Reading substitutions in a minibinder against an archaeal helix-turn-helix protein

The target is a helix-turn-helix type 11 domain-containing protein from unclassified Candidatus Bathyarchaeota.

Target sequence: MSTAKLKKDVLKHLQAKPLSLAELAVVMGLKEKRVFRLLRSLFEGSEIAPLRGPDGARKYRTTTEEEKEAAKKAKEGDEEIDDDEDDEEDE

Starting binder sequence: SPLAEFREIQAYTFNKIELMIEFLPDNLHLLSKKEQIAEKERLTRKIIRMLNRLERQYARAVAEEAAIAAGLPPPQ

Co-folded model of the target and the binder:
């Protein structure tokens, strides 16, 4: 499955409720290292944001429209060409 | 104003950098030592790029403010 499709699936799960990296790995049937790379890419692209649960656990949520607009303004006039767009997996 | 909008972009950018720095330690245990080094280097390059972009945005905001004060069209 391509990285782009996996990212969309992560967003669908997080739209339903905030989840940890380990929870996403279980739900999607993926190794935690691969989920880490997906979350890193989504976070750097401003599609998700981290949060702390009541017990201090690290979870992730989708960004709001306001957050997406702020990110768009911060990137205006520049293009990120070093983004991780590769579909390859670590061997 | 252009400079006021820049200050909001600056605040957003520094907050993003802070969160990026926190993201890696939460998950370092998933990575080998070589991968941890590579991730730290990748993060450093990203932060430098973000700071360079912020500097360009500052220069643009200053130029736009000066053009408004002079009654000129904004710079491209």
């Amino acid at each position: 499955m391509s990285t782009a499709k996996l990212k969309k699936d992560v967003l669908k799960h997080l739209q339903a409720k905030p989840l940890s990296l380990a929870e996403l790995a279980v739900v999607m049937g993926l190794k935690e290292k691969r989920v880490f790379r997906l979350l890193r890419s989504l976070f750097e692209g401003s599609e998700i944001a981290p949060l702390r649960g009541p017990d201090g656990a690290r979870k992730y949520r989708t960004t709001t429209e306001e957050e997406k607009e702020a990110a768009k303004k911060a990137k205006e006039g520049d293009e990120e060409i070093d983004d991780d767009e590769d579909d390859e997996e670590d061997e | 104003s252009p400079l006021a909008e820049f200050r909001e972009i600056q605040a957003y950018t520094f907050n993003k950098i802070e969160l990026m720095i926190e993201f890696l330690p939460d998950n370092l245990h998933l990575l080998s030592k070589k991968e941890q080094i590579a991730e730290k280097e990748r993060l450093t390059r990203k932060i430098i790029r973000m700071l360079n972009r912020l500097e360009r945005q500052y220069a643009r905001a200053v130029a736009e403010e000066a053009a408004i004060a002079a009654g000129l069209p904004p710079p491209q």

Every structure and binding effect here comes from computational prediction, and none has been measured.

Q: How does the Q10->K, F14->L mutant compare with the starting binder in predicted affinity?

A: The two are closely matched. Both positions lie in the binder's first helix, and neither keeps steady contact with the target before or after, which probably explains why an added charge and a lost ring matter so little. The starting design remains the current lead.

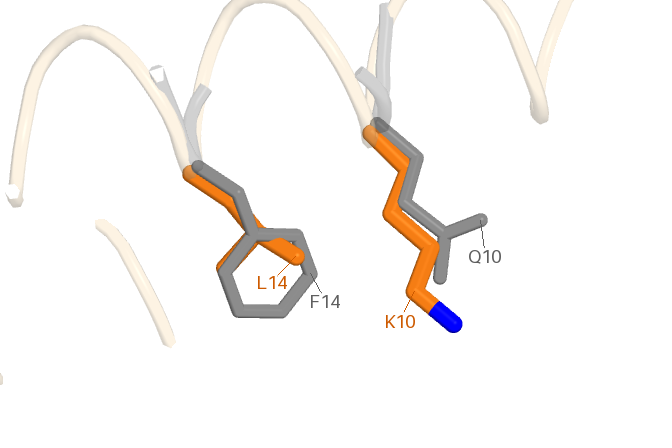
Q10->K and F14->L, with no target residue near enough to draw; close-ups show old side chains in gray, new ones in orange and target residues in blue. In every panel, a dashed line is a polar contact in that particular model; some don't hold up in repeat predictions, and the text doesn't count them.

Q: Does the D26->E, K33->P mutant gain or lose predicted affinity?

A: It gains, and both substitutions enter the current lead. In helix 1, D26 forms salt bridges with target R52 and R58. The longer glutamate keeps them and also packs against R58. Binder position 33, early in helix 2, has no steady contact either way, though proline could stiffen the backbone there. Either change could be responsible.

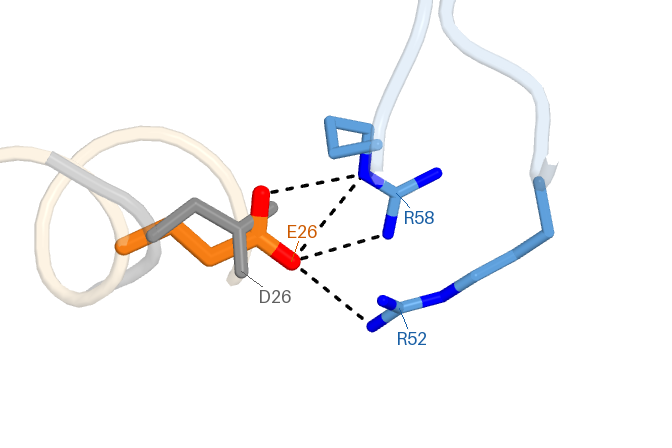
D26->E beside target R52 and R58.

Q: Is the L19->V, L31->K, R53->F mutant predicted to bind worse than the current lead?

A: Yes, far worse. The model cannot place it on the target with confidence, so only the old contacts are known. Binder L19 in helix 1 rests on target F43 and P50, L31 in the loop on target K33 and F36, and R53 in helix 2 on target K75. Shortening L19 may loosen hydrophobic packing, and a lysine at 31 could repel target K33, but the blame cannot be divided.

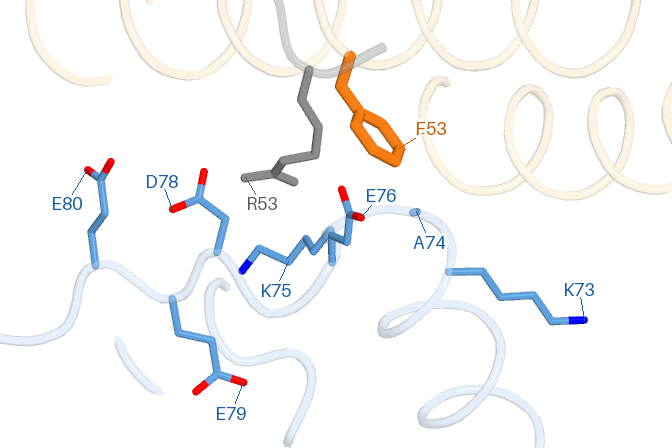
R53->F with the target stretch from K73 to E80.

Q: How does the E26->M, E39->N mutant measure up to the current lead?

A: Its predicted affinity falls short. Methionine gives up the salt bridges to target R52 and R58 and only grazes R58. In helix 2, binder E39 packs against target F36 and R40 and pairs with R40's charge, whereas asparagine offers just a hydrogen bond to R40. Binder E22 also loses its bridge to target R58. Weaker pairing with the target's arginines is a plausible cause.

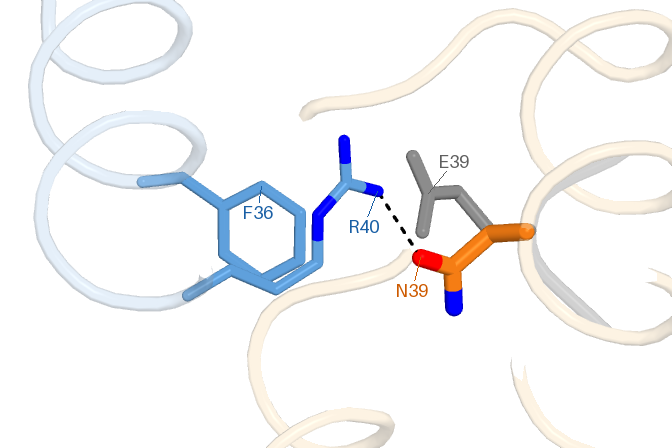
E39->N near target F36 and R40.

Q: Does predicted affinity rise or fall with E26->D, E39->L and Q57->M?

A: It falls. Binder D26 bridges to target R58 but not R52. Leucine at 39 still packs on target F36 and R40, but cannot make the salt bridge. Farther along helix 2, methionine at 57 gives up glutamine's hydrogen bond to the backbone of target A74. Each substitution removes a polar interaction, and the new packing seen elsewhere apparently does not compensate.

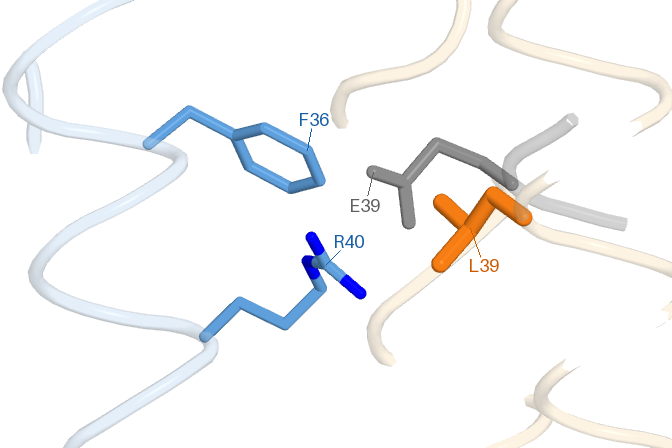
E39->L alongside target F36 and R40.

Q: Is the L19->V, L30->M, E39->M mutant a weaker predicted binder than the current lead?

A: Yes, by a wide margin. Binder V19 still touches target F43 and P50. M30, at the end of helix 1, keeps leucine's contacts with target L21 and E32 and adds F36. M39 retains its packing but loses the bridge to target R40, and binder L24 comes off target F36. These modest shifts do not fully explain so large a drop, though both L19->V and a neutral residue at 39 have appeared in earlier losses.

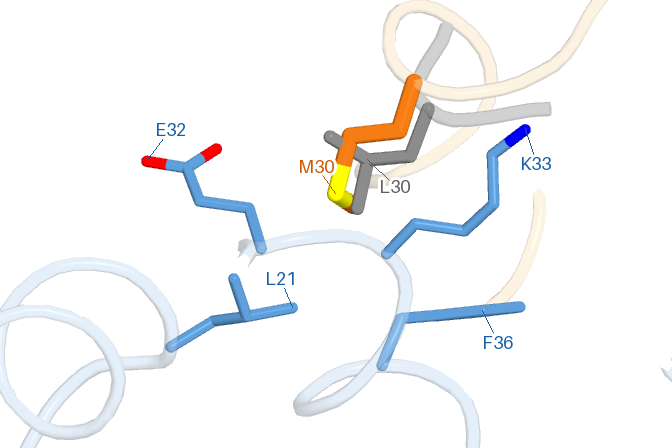
L30->M among target L21, E32, K33 and F36.

Q: Where does the M20->Y, L30->K, E39->D mutant stand against the current lead?

A: Far below it in predicted affinity. In helix 1, tyrosine at 20 covers target F43 and E44 as methionine does. Binder K30 gains a salt bridge to target E32 but leaves target L21, and the shorter D39 keeps its bridge to target R40. Meanwhile binder F23, itself unchanged, loses its packing against target F36, L39 and R40. Dislodging that ring may cost more than a new salt bridge returns.

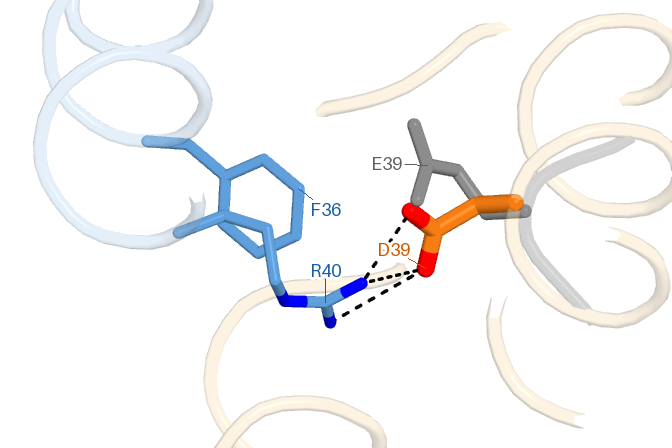
E39->D next to target F36 and R40.

Q: Does the M20->R, E39->L mutant gain or lose affinity in the model?

A: It loses a great deal. Binder R20 stays on target F43 and forms a salt bridge with target E44, while binder R42 loses its own bridge to E44, so the new pairing may merely replace an old one. L39 again cannot pair with target R40. Position 20 may prefer a flexible, nonpolar side chain, but neither replacement there is tested alone.

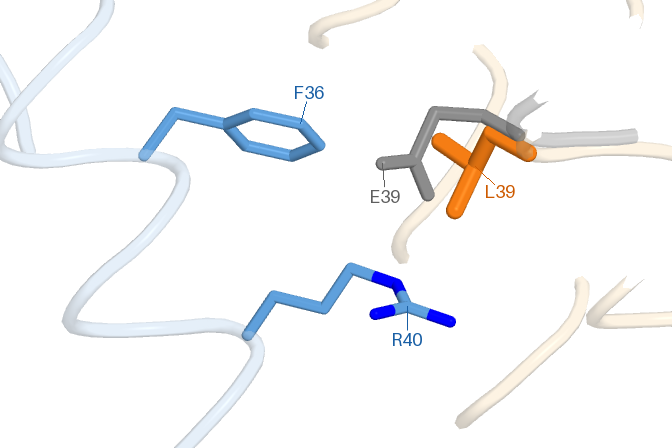
E39->L with target F36 and R40.

Q: Is the E22->Q, E39->M, R42->K mutant expected to bind worse than the current lead?

A: Yes, much worse. Neutralizing E22 in helix 1 turns a salt bridge with target R58 into a glancing contact. Binder M39 loses the bridge to target R40 and the contact with F36. In helix 2, lysine at 42 drops arginine's bridges to target E44 and D82, yet still sits near the like charge of R40. The combined loss of charge pairing probably accounts for the result.

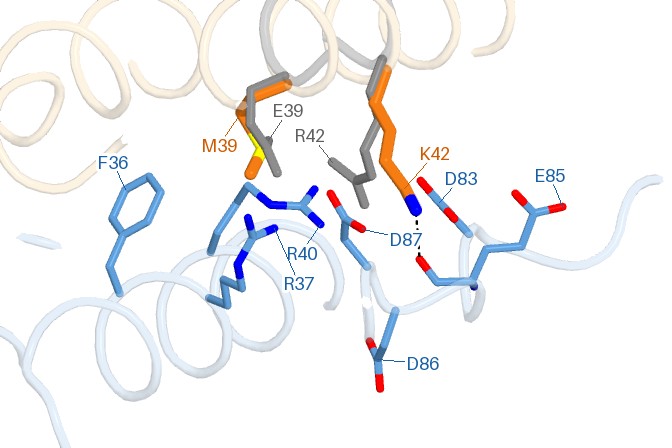
R42->K and E39->M with target F36, R37, R40 and acidic residues including D83 and E85.

Q: How does the F23->W, E26->W, R42->E mutant compare with the current lead?

A: It is predicted to bind far less well. In helix 1, W23 keeps phenylalanine's contacts with target F36, L39, R40 and Y60 and reaches F43 too. Binder W26 lies against target R58 without salt bridges, and E42 has no steady contact, perhaps because the reversed charge is unwelcome near target E44. Larger rings do not rescue this combination, though their own effect is unresolved.

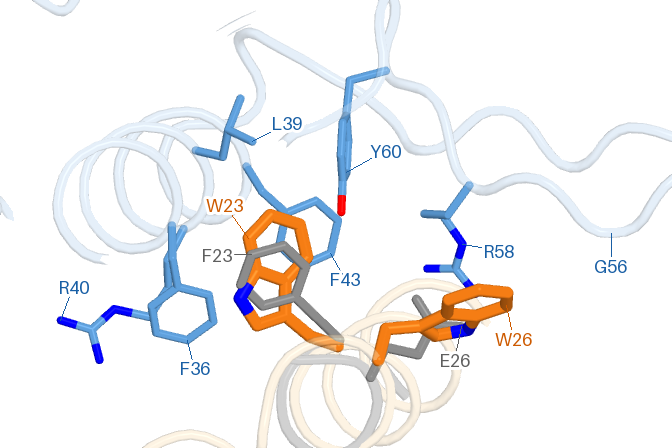
F23->W and E26->W with target residues including F36, L39, R40, F43, R58 and Y60.

Q: Do Q10->K and E55->R raise or lower predicted affinity?

A: Neither; it is essentially unchanged. Binder position 10 in helix 1 and position 55 in helix 2 make no steady target contact with old or new side chains. Extra positive charge away from the interface seems to do little, even with the target's acidic tail, and the current lead stays.

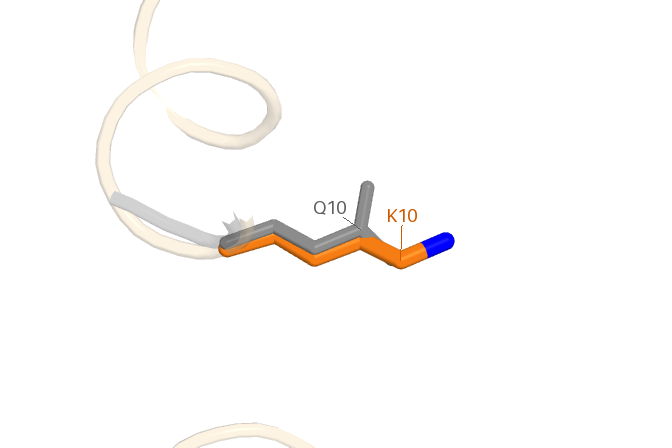
Q10->K, with no target residue close enough to draw.

Q: Is the E35->Y, R53->G mutant worse than the current lead in predicted binding?

A: Yes, it is worse. In helix 2, E35 forms salt bridges with target K33 and R37, and tyrosine trades them for packing on target D86. Glycine at 53 gives up the contact with target K75 and only brushes D78. The lost bridges may matter, and so may glycine's tendency to destabilize a helix.

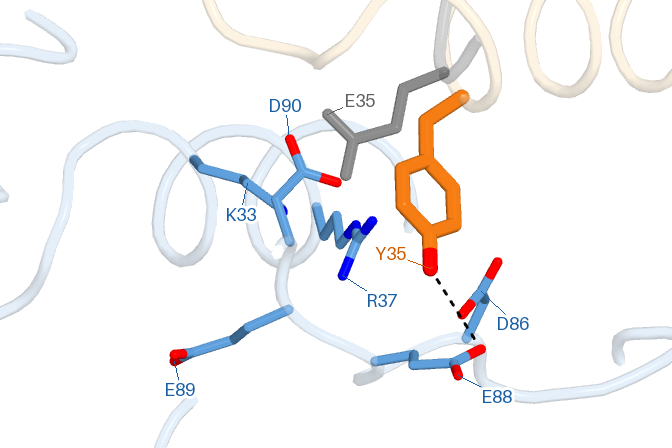
E35->Y with target K33, R37, D86 and E88 to D90.

Q: How does the Y12->K, E26->A, L31->K mutant fare beside the current lead?

A: Its predicted binding is far poorer, with no reliable placement on the target. In the current lead, Y12 of helix 1 hydrogen-bonds to target S46 and lies across A70, A71 and A74. The mutant removes that ring, the acid at 26 and the loop leucine together. Both mutants carrying L31->K fail to settle into a pose, which casts suspicion on it without isolating it.

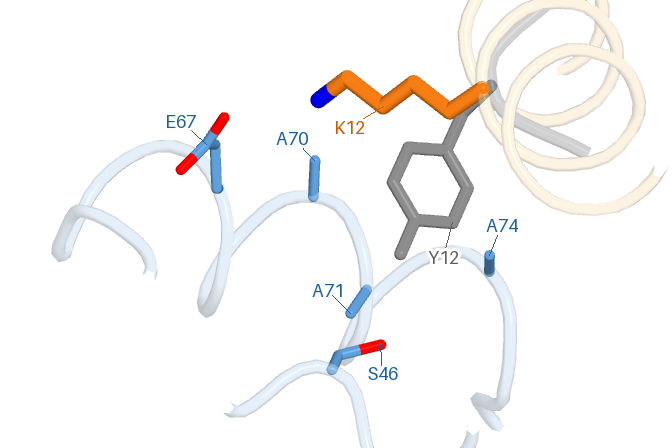
Y12->K laid onto the earlier design's pose, with target S46, E67, A70, A71 and A74.

Q: Does the Y12->K, N27->L mutant gain or lose predicted affinity?

A: It loses heavily. Binder K12 touches only target A70, giving up A71, A74 and the hydrogen bond to S46, and nearby binder I9 loses target K73. Later in helix 1, L27 keeps asparagine's contact with target F36 and adds L21. Y12->K is the likelier culprit, since a flat ring suits a surface of small alanines better than a flexible, charged chain does.

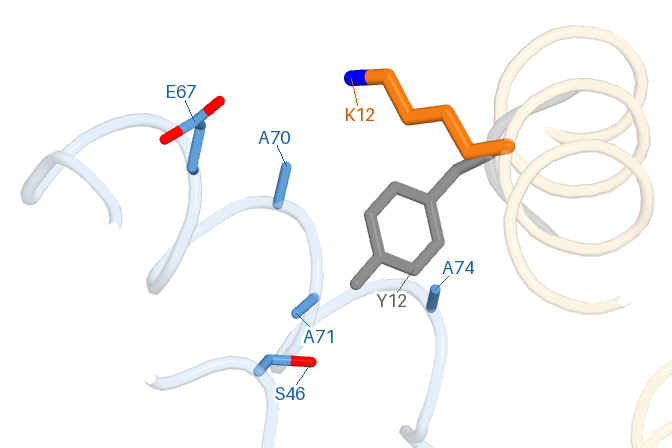
Y12->K facing target S46, E67, A70, A71 and A74.

Q: Is the I9->V, Q10->K, P25->F mutant predicted to bind worse than the current lead?

A: No, it is better, and all three helix 1 substitutions pass into the current lead. Binder V9 packs on target K73 and A74 as isoleucine does, positions 10 and 25 have no steady contact, and binder L24 loses target F36. The contacts do not explain the gain. Q10->K has already appeared in two neutral mutants, so I9->V or P25->F seems more likely to matter, the latter perhaps by removing a proline from the helix.

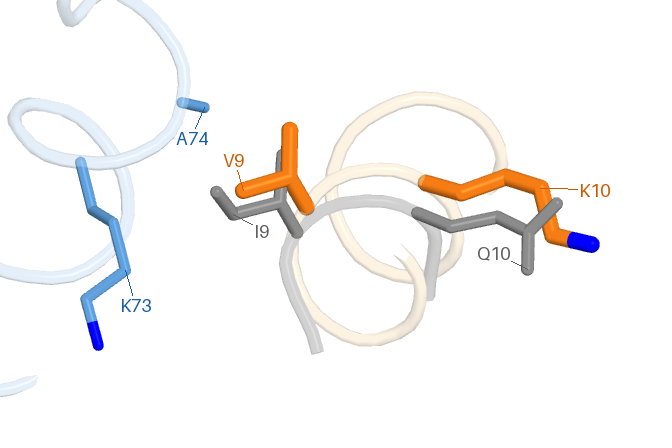
I9->V and Q10->K with target K73 and A74.

Q: How does the E26->L, R53->A mutant compare with this current lead?

A: It is predicted to match it closely and is not kept. Binder L26 still packs on target R58 but loses the salt bridge to R52. Alanine at 53 gives up arginine's packing on target K75 and its bridge to D78. Both bridges look dispensable in this background, and alanine, unlike glycine, suits a helix well.

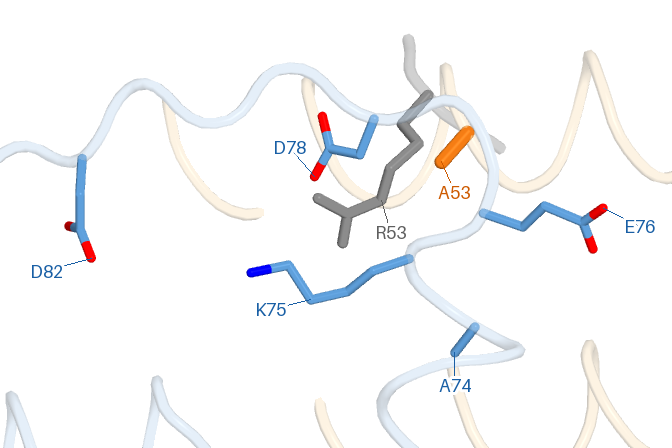
R53->A near target A74, K75, E76, D78 and D82.

Q: Does the E26->D, R42->Y, R49->K mutant gain or lose in predicted binding?

A: Neither, so the current lead stands. Binder D26 bridges to target R58 instead of R52. Tyrosine at 42 packs on target R40 and E44 and hydrogen-bonds to E44, perhaps offsetting the lost salt bridge while removing a like charge beside R40. Binder position 49, in helix 2, only skims target E80 with either side chain.

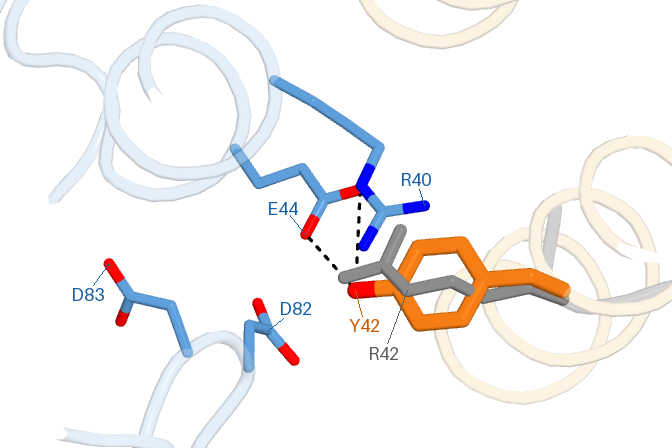
R42->Y with target R40, E44, D82 and D83.

Q: Is the E26->K, R53->H, R56->L mutant expected to be worse than the current lead?

A: No, it is about equivalent, and is not carried forward. Binder K26 puts a positive charge near target R58. H53 loses the bridge to target D78 but hydrogen-bonds to the backbone of A74 and E76. In helix 2, L56 gives up arginine's bridge to target D78. The new hydrogen bonds may compensate, or these charge pairs may simply contribute little.

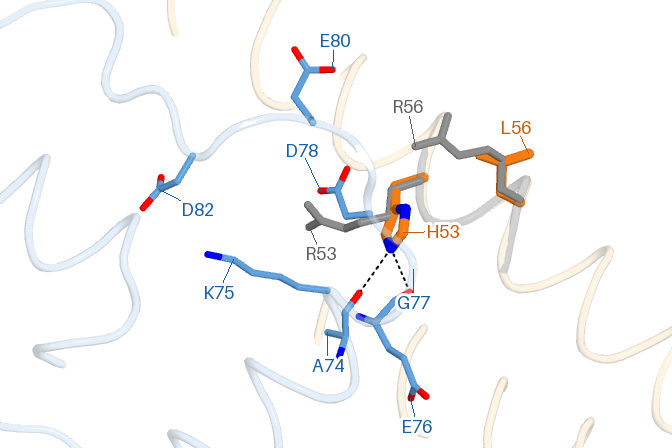
R53->H and R56->L with target A74 to D78, E80 and D82.

The best design overall carries I9->V, Q10->K, P25->F, D26->E and K33->P. It is predicted to bind far better than the starting binder, with a confidently modelled interface.

Final binder sequence: SPLAEFREVKAYTFNKIELMIEFLFENLHLLSPKEQIAEKERLTRKIIRMLNRLERQYARAVAEEAAIAAGLPPPQ

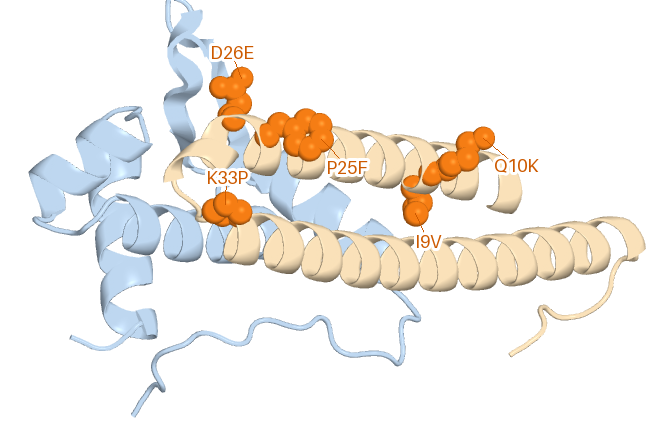
The final complex, with the target in pale blue, the binder in pale orange and side chains that differ from the start as orange spheres.

The predictions favor a binder that preserves the packing along helix 1 and the loop, though every inference rests on combined substitutions. That means an aromatic Y12 over target A70, A71 and A74, nonpolar L19 and M20 on target F43, F23 against target F36, L39, R40 and Y60, and leucines at 30 and 31 beside target L21 and F36, respectively. Binder K16 hydrogen-bonds to target S46 and the F43 backbone throughout the leads shown, but is never varied.

Around that core, the predictions favor glutamate at 39 facing target R40, since every mutant replacing it does worse, even with aspartate. More tentatively, they favor acids at 22 and 35 for target R58 and K33, and a residue at 42 that engages target E44, as arginine and tyrosine do. Positions 26, 53 and 56 appear forgiving in the final background despite their salt bridges.

The changes to avoid, on these predictions, are lysine at 12, 30 or 31, a shorter side chain at 19, tyrosine or arginine at 20, and probably glycine within helix 2. Positions off the interface deserve attention too, since both predicted gains include adding or removing a proline at a site with no steady target contact.